Scientist: The target is the ribonuclease E inhibitor RraB from Alphaproteobacteria: MTTPAGSLPDYPDDEDGKALRNIALSGSDMSRPMVVDFAIDASSKSIALACLAAIEDAGFEGQLYQDEDDQRWAVYVAIRMIAEYDGIMRTQKILGELVADHGGTPDGWGTFGNVDGAQ

The starting nanobody, numbered sequentially along its chain, is: QVQLVESGGGLVQAGDSLRLACAASGIDTKGYIMGWFRQAPGKEREYIARILGSSDVTYYADSVKGRYTISRDNAKNTAYLQMNSLKPEDTANYYCAAYPPPKRDLKDGNLVYWGQGTQVTVSS

Colleague: All the structures and changes in binding discussed here are predicted, not measured.

Scientist: What do Gly35Arg in CDR1 and Ala98Ile in CDR3 do?

Colleague: Both original residues only graze the target's Phe112. The variant is predicted to bind far more weakly, so the parent sequence stays. No reliable pose emerges, though these positions may lack room for one or both new side chains.

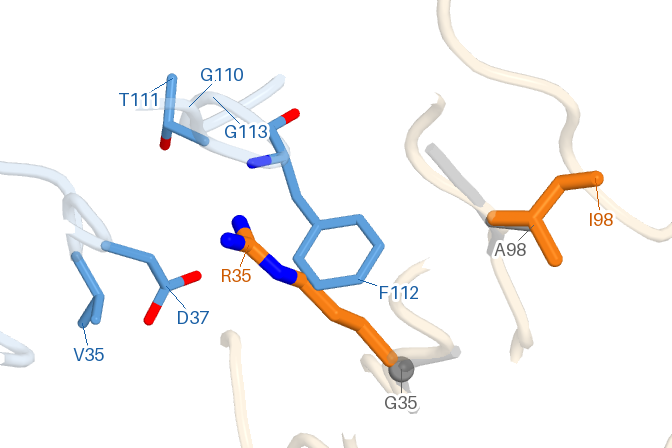
Gly35Arg and Ala98Ile are overlaid on the earlier pose near target Phe112, with old side chains gray, new ones orange and target residues blue. These views use one predicted model apiece and draw its polar contacts as dashes; the discussion ignores those that don't recur across predictions.

Scientist: How about Asn110Tyr and Val112Ile in CDR3?

Colleague: Asn110 rests against target Ile23 and Thr111, hydrogen bonding to the latter's backbone, while Val112 meets target Phe112. The pair is expected to reduce affinity and is dropped. Tyr110 keeps the bond and touches target Ala19, Ile23 and Gly110, and Ile112 still meets Phe112, so the contacts don't explain the loss.

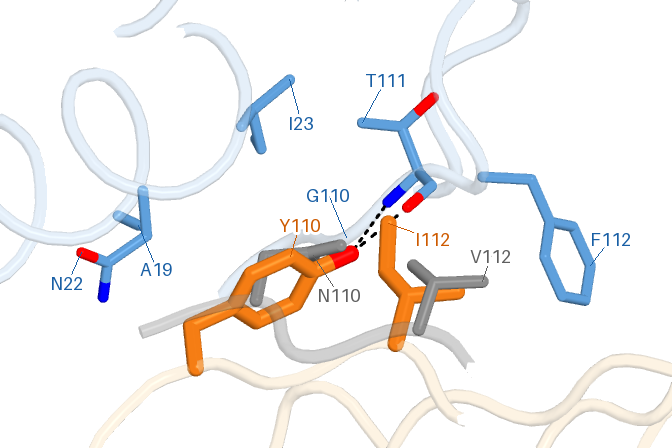
Asn110Tyr and Val112Ile appear with target Ala19, Ile23, Thr111 and Phe112.

Scientist: And Gly31Arg with Leu106Ser?

Colleague: Gly31 in CDR1 has no lasting contact, while Leu106 in CDR3 lies against target Ala19 and Trp109. This variant is predicted to bind more tightly and becomes the parent sequence. Arg31 only brushes target Asp69, and Ser106 target Glu15. Positive charge may suit the acidic loop around Asp69, but such faint contacts explain little.

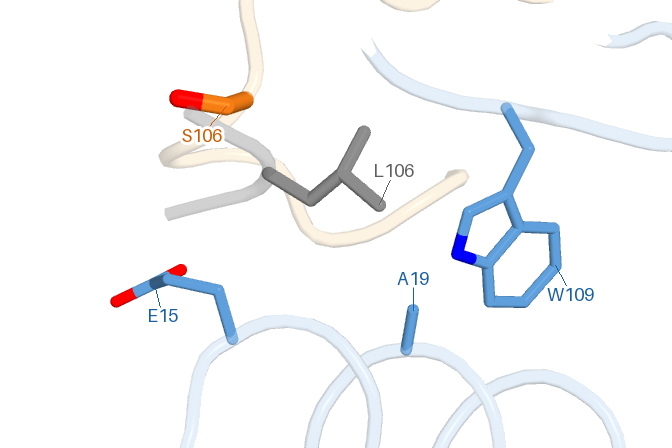
Leu106Ser is shown beside target Glu15, Ala19 and Trp109.

Scientist: What happens when Arg31Tyr accompanies Asn110Tyr?

Colleague: Arg31 skims target Asp69, and Asn110 holds target Ile23 and Thr111. The result is expected to be a weaker binder and is set aside. Tyr31 hydrogen bonds to Asp69, but Tyr110 trades its predecessor's contacts for target Ala19, and binder Gly109 loses its backbone bond to target Asn22. Tyr110, shared with the second trial, is the likelier cause.

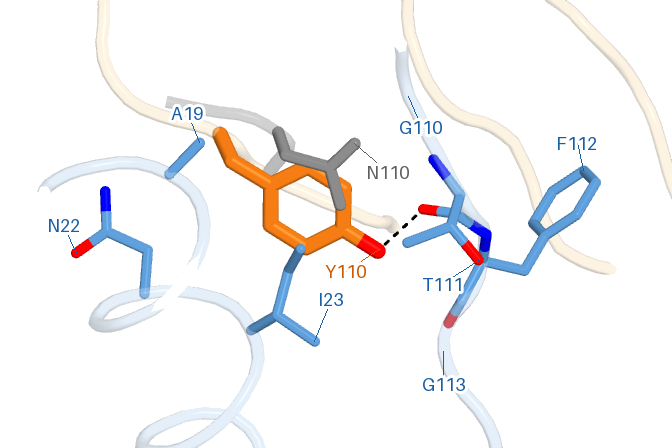
Asn110Tyr is drawn with target Ala19, Asn22, Ile23 and Thr111.

Scientist: What does Pro101Ile do alone?

Colleague: This CDR3 proline lightly touches target Tyr76. The mutation is expected to enhance affinity and is kept. Ile101 only grazes target Tyr65 and Tyr76, but binder Ser54 now meets target Asp67, and the backbone of binder Arg104 bonds to target Asp107. Removing proline's constraint may let the loop settle better.

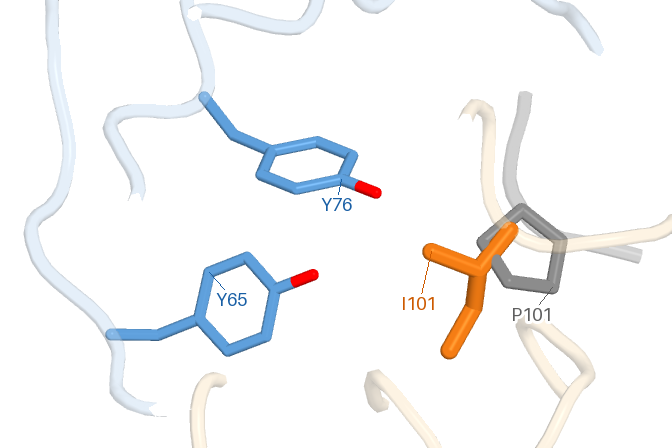
Pro101Ile appears beside target Tyr65 and Tyr76.

Scientist: How do Leu52Ala and Lys103Thr fare?

Colleague: Leu52 in CDR2 sits against target Tyr65 and Tyr76. Lys103 in CDR3 forms salt bridges with target Asp67 and Asp70 and a backbone bond with Asp107. The variant is predicted to bind more weakly and is discarded. Ala52 loses Tyr76 and Thr103 keeps only the backbone bond. Lost packing and charge pairing probably outweigh new contacts from binder Arg31 and Ser54.

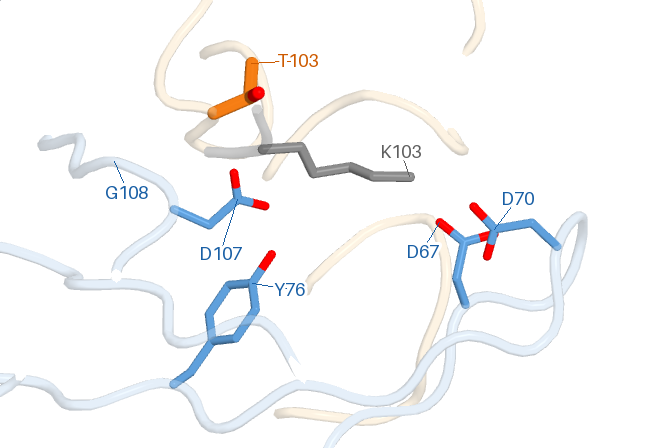
Lys103Thr is shown with target Asp67, Asp70 and Asp107.

Scientist: What about Arg31Lys and Ser54Thr?

Colleague: Arg31 now forms a salt bridge with target Asp69, while Ser54 in CDR2 touches target Asp67 and bonds backbone to backbone with Glu68. Predicted affinity is about unchanged, so the parent sequence stands. Lys31 preserves the bridge, suggesting either positive residue serves, and Thr54 leans on Glu68 without the bond.

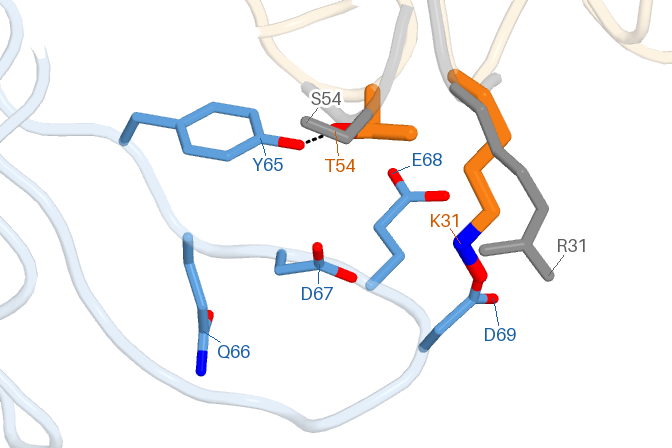
Ser54Thr and Arg31Lys appear with target Asp67, Glu68 and Asp69.

Scientist: And Tyr99Lys with Val112Thr?

Colleague: Tyr99 in CDR3 lies across target Gly110, Thr111 and Phe112, hydrogen bonding to Asp37 and the Gly110 backbone. Binder Val112 also meets Phe112. These mutations are expected to reduce affinity and are not kept. Both new residues still reach Phe112, but Lys99 loses the hydrogen bonds and Gly110 packing. This patch may prefer less polar partners.

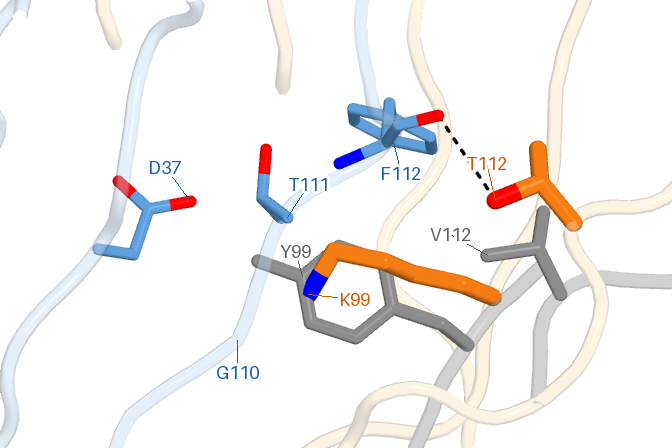
Tyr99Lys and Val112Thr are drawn with target Asp37, Gly110, Thr111 and Phe112.

Scientist: What comes of Ala97Trp, Tyr99Leu and Asn110His together?

Colleague: Ala97 and Tyr99 both contact target Phe112, and Asn110 bonds to the neighboring Thr111 backbone. This is expected to be a far weaker binder, leaving the parent sequence in place. There is no trustworthy pose to read. Tryptophan might crowd Phe112, but no mutation can be singled out.

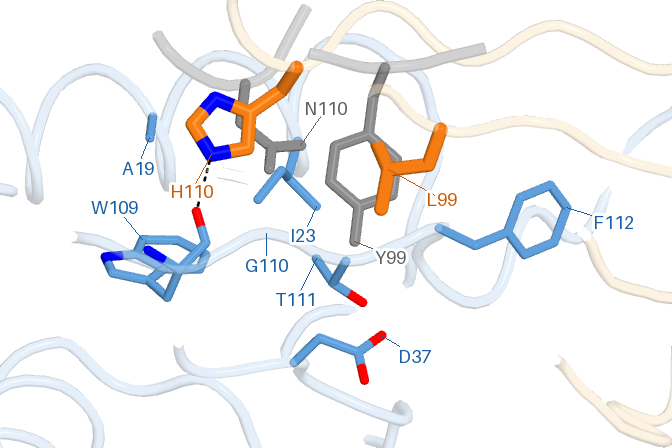
Asn110His and Tyr99Leu are shown near target Ile23, Asp37, Thr111 and Phe112.

Scientist: How about Met34Gly, Thr58Ile and Leu111Asp?

Colleague: Met34 in CDR1 grazes target Phe112, the backbone of Thr58 in CDR2 bonds to target Gln63, and Leu111 in CDR3 rests on target Asn22. The variant is predicted to bind about as tightly and is not adopted. Gly34 still grazes Phe112, and Asp111 loosens from Asn22. Ile58 keeps the bond, presumably because it needs no particular side chain.

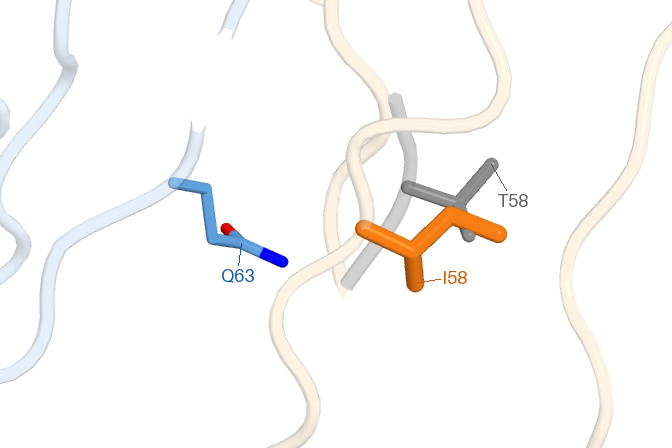
Thr58Ile appears beside target Gln63.

Scientist: What do Gly35Met and Asn110Gly do?

Colleague: Gly35 skims target Phe112, while Asn110 nestles against target Ala19, Ile23 and Gly110 and bonds to Thr111. The pair is expected to reduce affinity and is dropped. Met35 presses on Phe112, but the pose shifts and binder Ile33 and Arg50 lose that ring. The new glycine also forfeits the Thr111 bond, so either mutation could be responsible.

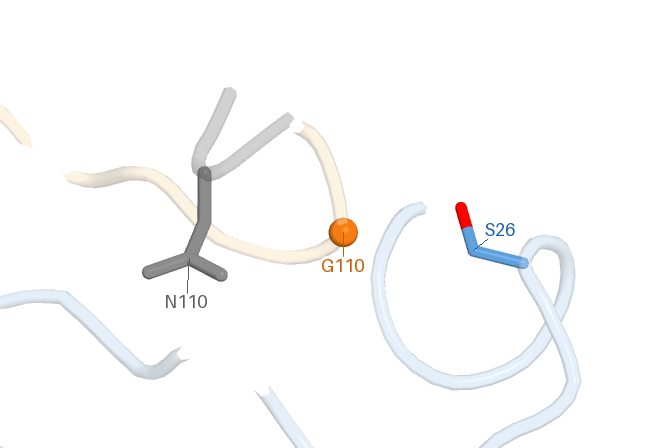
Asn110Gly is shown near target Ser26, with the old binder overlaid on the new pose.

Scientist: And Leu52Phe, Ser54Gly and Lys107Tyr?

Colleague: Leu52 contacts target Tyr65 and Tyr76, Ser54 meets target Asp67 and Glu68, and Lys107 in CDR3 brushes target Glu15. Predicted to bind more tightly, this becomes the parent sequence. Phe52 meets both tyrosines, which may favor an aromatic partner, and Gly54 retains the Glu68 backbone bond. Tyr107 lies against target Glu15 and Ala19 and bonds to the Trp109 backbone.

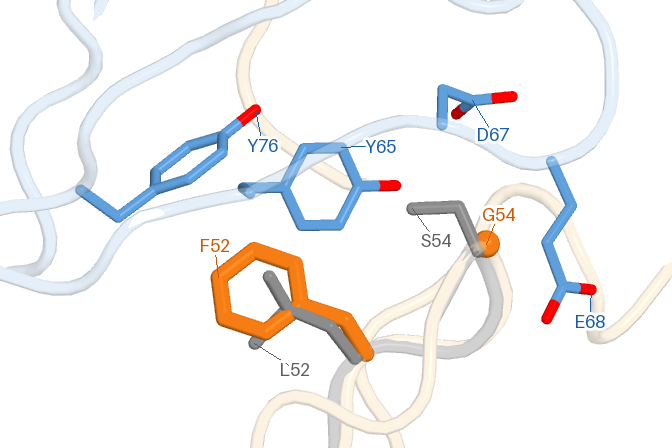
Ser54Gly and Leu52Phe appear with target Tyr65, Asp67, Glu68 and Tyr76.

Scientist: What does Tyr107Ser do by itself?

Colleague: It removes the tyrosine that reaches target Glu15, Ala19 and Trp109. Affinity is expected to stay about level, and the parent sequence keeps Tyr107. Ser107 merely grazes target Lys18, so the tyrosine's contacts look dispensable. The previous gain may owe more to binder positions 52 and 54.

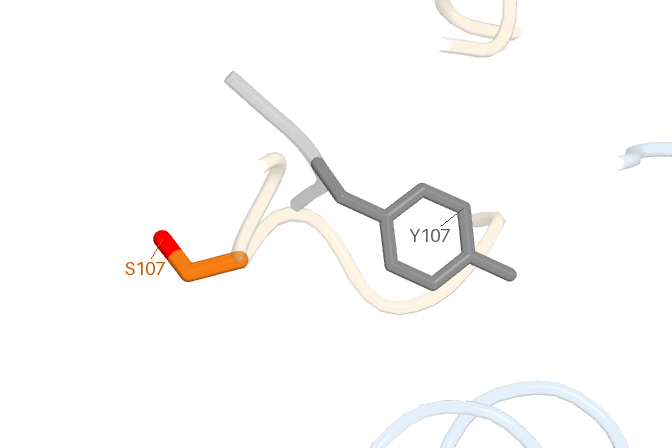
Tyr107Ser is shown with the old binder overlaid on the new pose and no target residue near enough to draw.

Scientist: How do Ser55Pro, Tyr99Arg and Tyr107Thr fare?

Colleague: Ser55 in CDR2 touches target Tyr65, Tyr99 spans target Gly110 to Phe112 and bonds to Asp37, and Tyr107 sits as before. The variant is predicted to bind more weakly and is discarded. Pro55 and Thr107 make no lasting contact, and binder Gly54 loses its backbone bond. Arg99 keeps the packing but bonds to the Thr111 backbone instead. Proline may distort CDR2, or position 99 may need its ring.

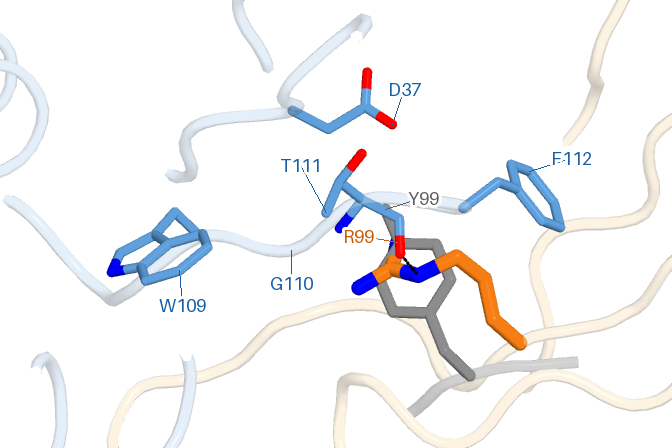
Tyr99Arg is drawn with target Asp37, Gly110, Thr111 and Phe112.

Scientist: What about Ala98Phe with Tyr99Phe?

Colleague: Ala98 grazes target Phe112, and Tyr99 has its hydrogen bonds to target Asp37 and Gly110. The result is expected to be a stronger binder and becomes the parent sequence. Phe99 loses those bonds but still covers Gly110, Thr111 and Phe112, suggesting the ring matters more than the hydroxyl. Phe98 hardly touches the target, so the contacts leave the gain itself unexplained.

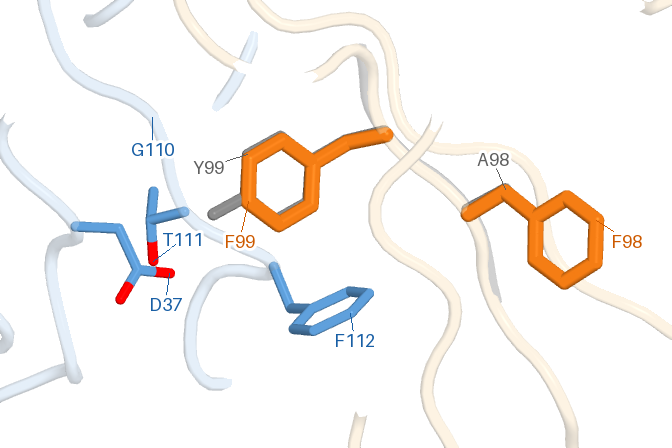
Tyr99Phe and Ala98Phe appear with target Asp37, Gly110, Thr111 and Phe112.

Scientist: And Arg50Pro with Phe52Gln in CDR2?

Colleague: Arg50 forms a salt bridge with target Asp37, bonds to Gln63 and leans on Phe112, while Phe52 meets target Tyr65 and Tyr76. The pair is expected to reduce affinity greatly and is rejected. No dependable pose results. Losing the charge and the ring probably hurts, and proline may also disrupt the binder's strand.

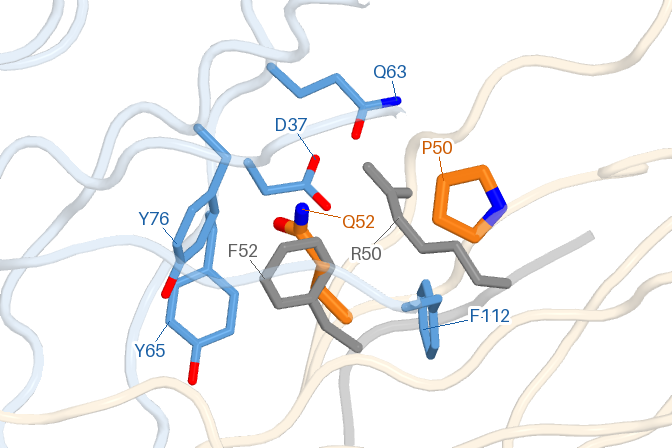
Phe52Gln and Arg50Pro are shown with target Asp37, Gln63, Tyr65, Tyr76 and Phe112.

Scientist: Which design is best overall?

Colleague: It carries Gly31Arg, Leu52Phe, Ser54Gly, Ala98Phe, Tyr99Phe, Pro101Ile, Leu106Ser and Lys107Tyr. Its interface is confidently modelled, and it is predicted to bind far more tightly than the starting nanobody.

Its sequence is: QVQLVESGGGLVQAGDSLRLACAASGIDTKRYIMGWFRQAPGKEREYIARIFGGSDVTYYADSVKGRYTISRDNAKNTAYLQMNSLKPEDTANYYCAFFPIPKRDSYDGNLVYWGQGTQVTVSS

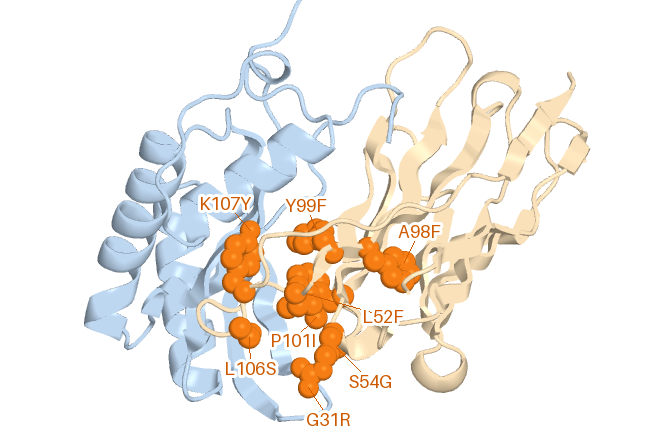
The final complex shows the target in pale blue and the binder in pale orange, with side chains that differ from the start as orange spheres.

Scientist: So what does this target want from a binder?

Colleague: The predictions favor a largely nonpolar surround for target Phe112, supplied by binder Ile33, Phe37, Tyr47, Ala97, Val112 and an aromatic ring at 99. They also favor a large hydrophobic residue at binder position 52 against target Tyr65 and Tyr76, and isoleucine over proline at 101. The favored designs keep polar anchors too: Arg50 paired with target Asp37, Asn110 bonded to the target's Thr111 backbone, and positive charge near the target's acidic loop from Glu68 to Asp70. Binder positions 58 and 107 appear tolerant.

The predictions disfavor bulk at binder positions 35 and 97, charged or aliphatic residues at 99, small or polar residues at 52, proline at 50 or 55, and replacing Asn110. Those mutations all come in combinations, so each warning is an inference.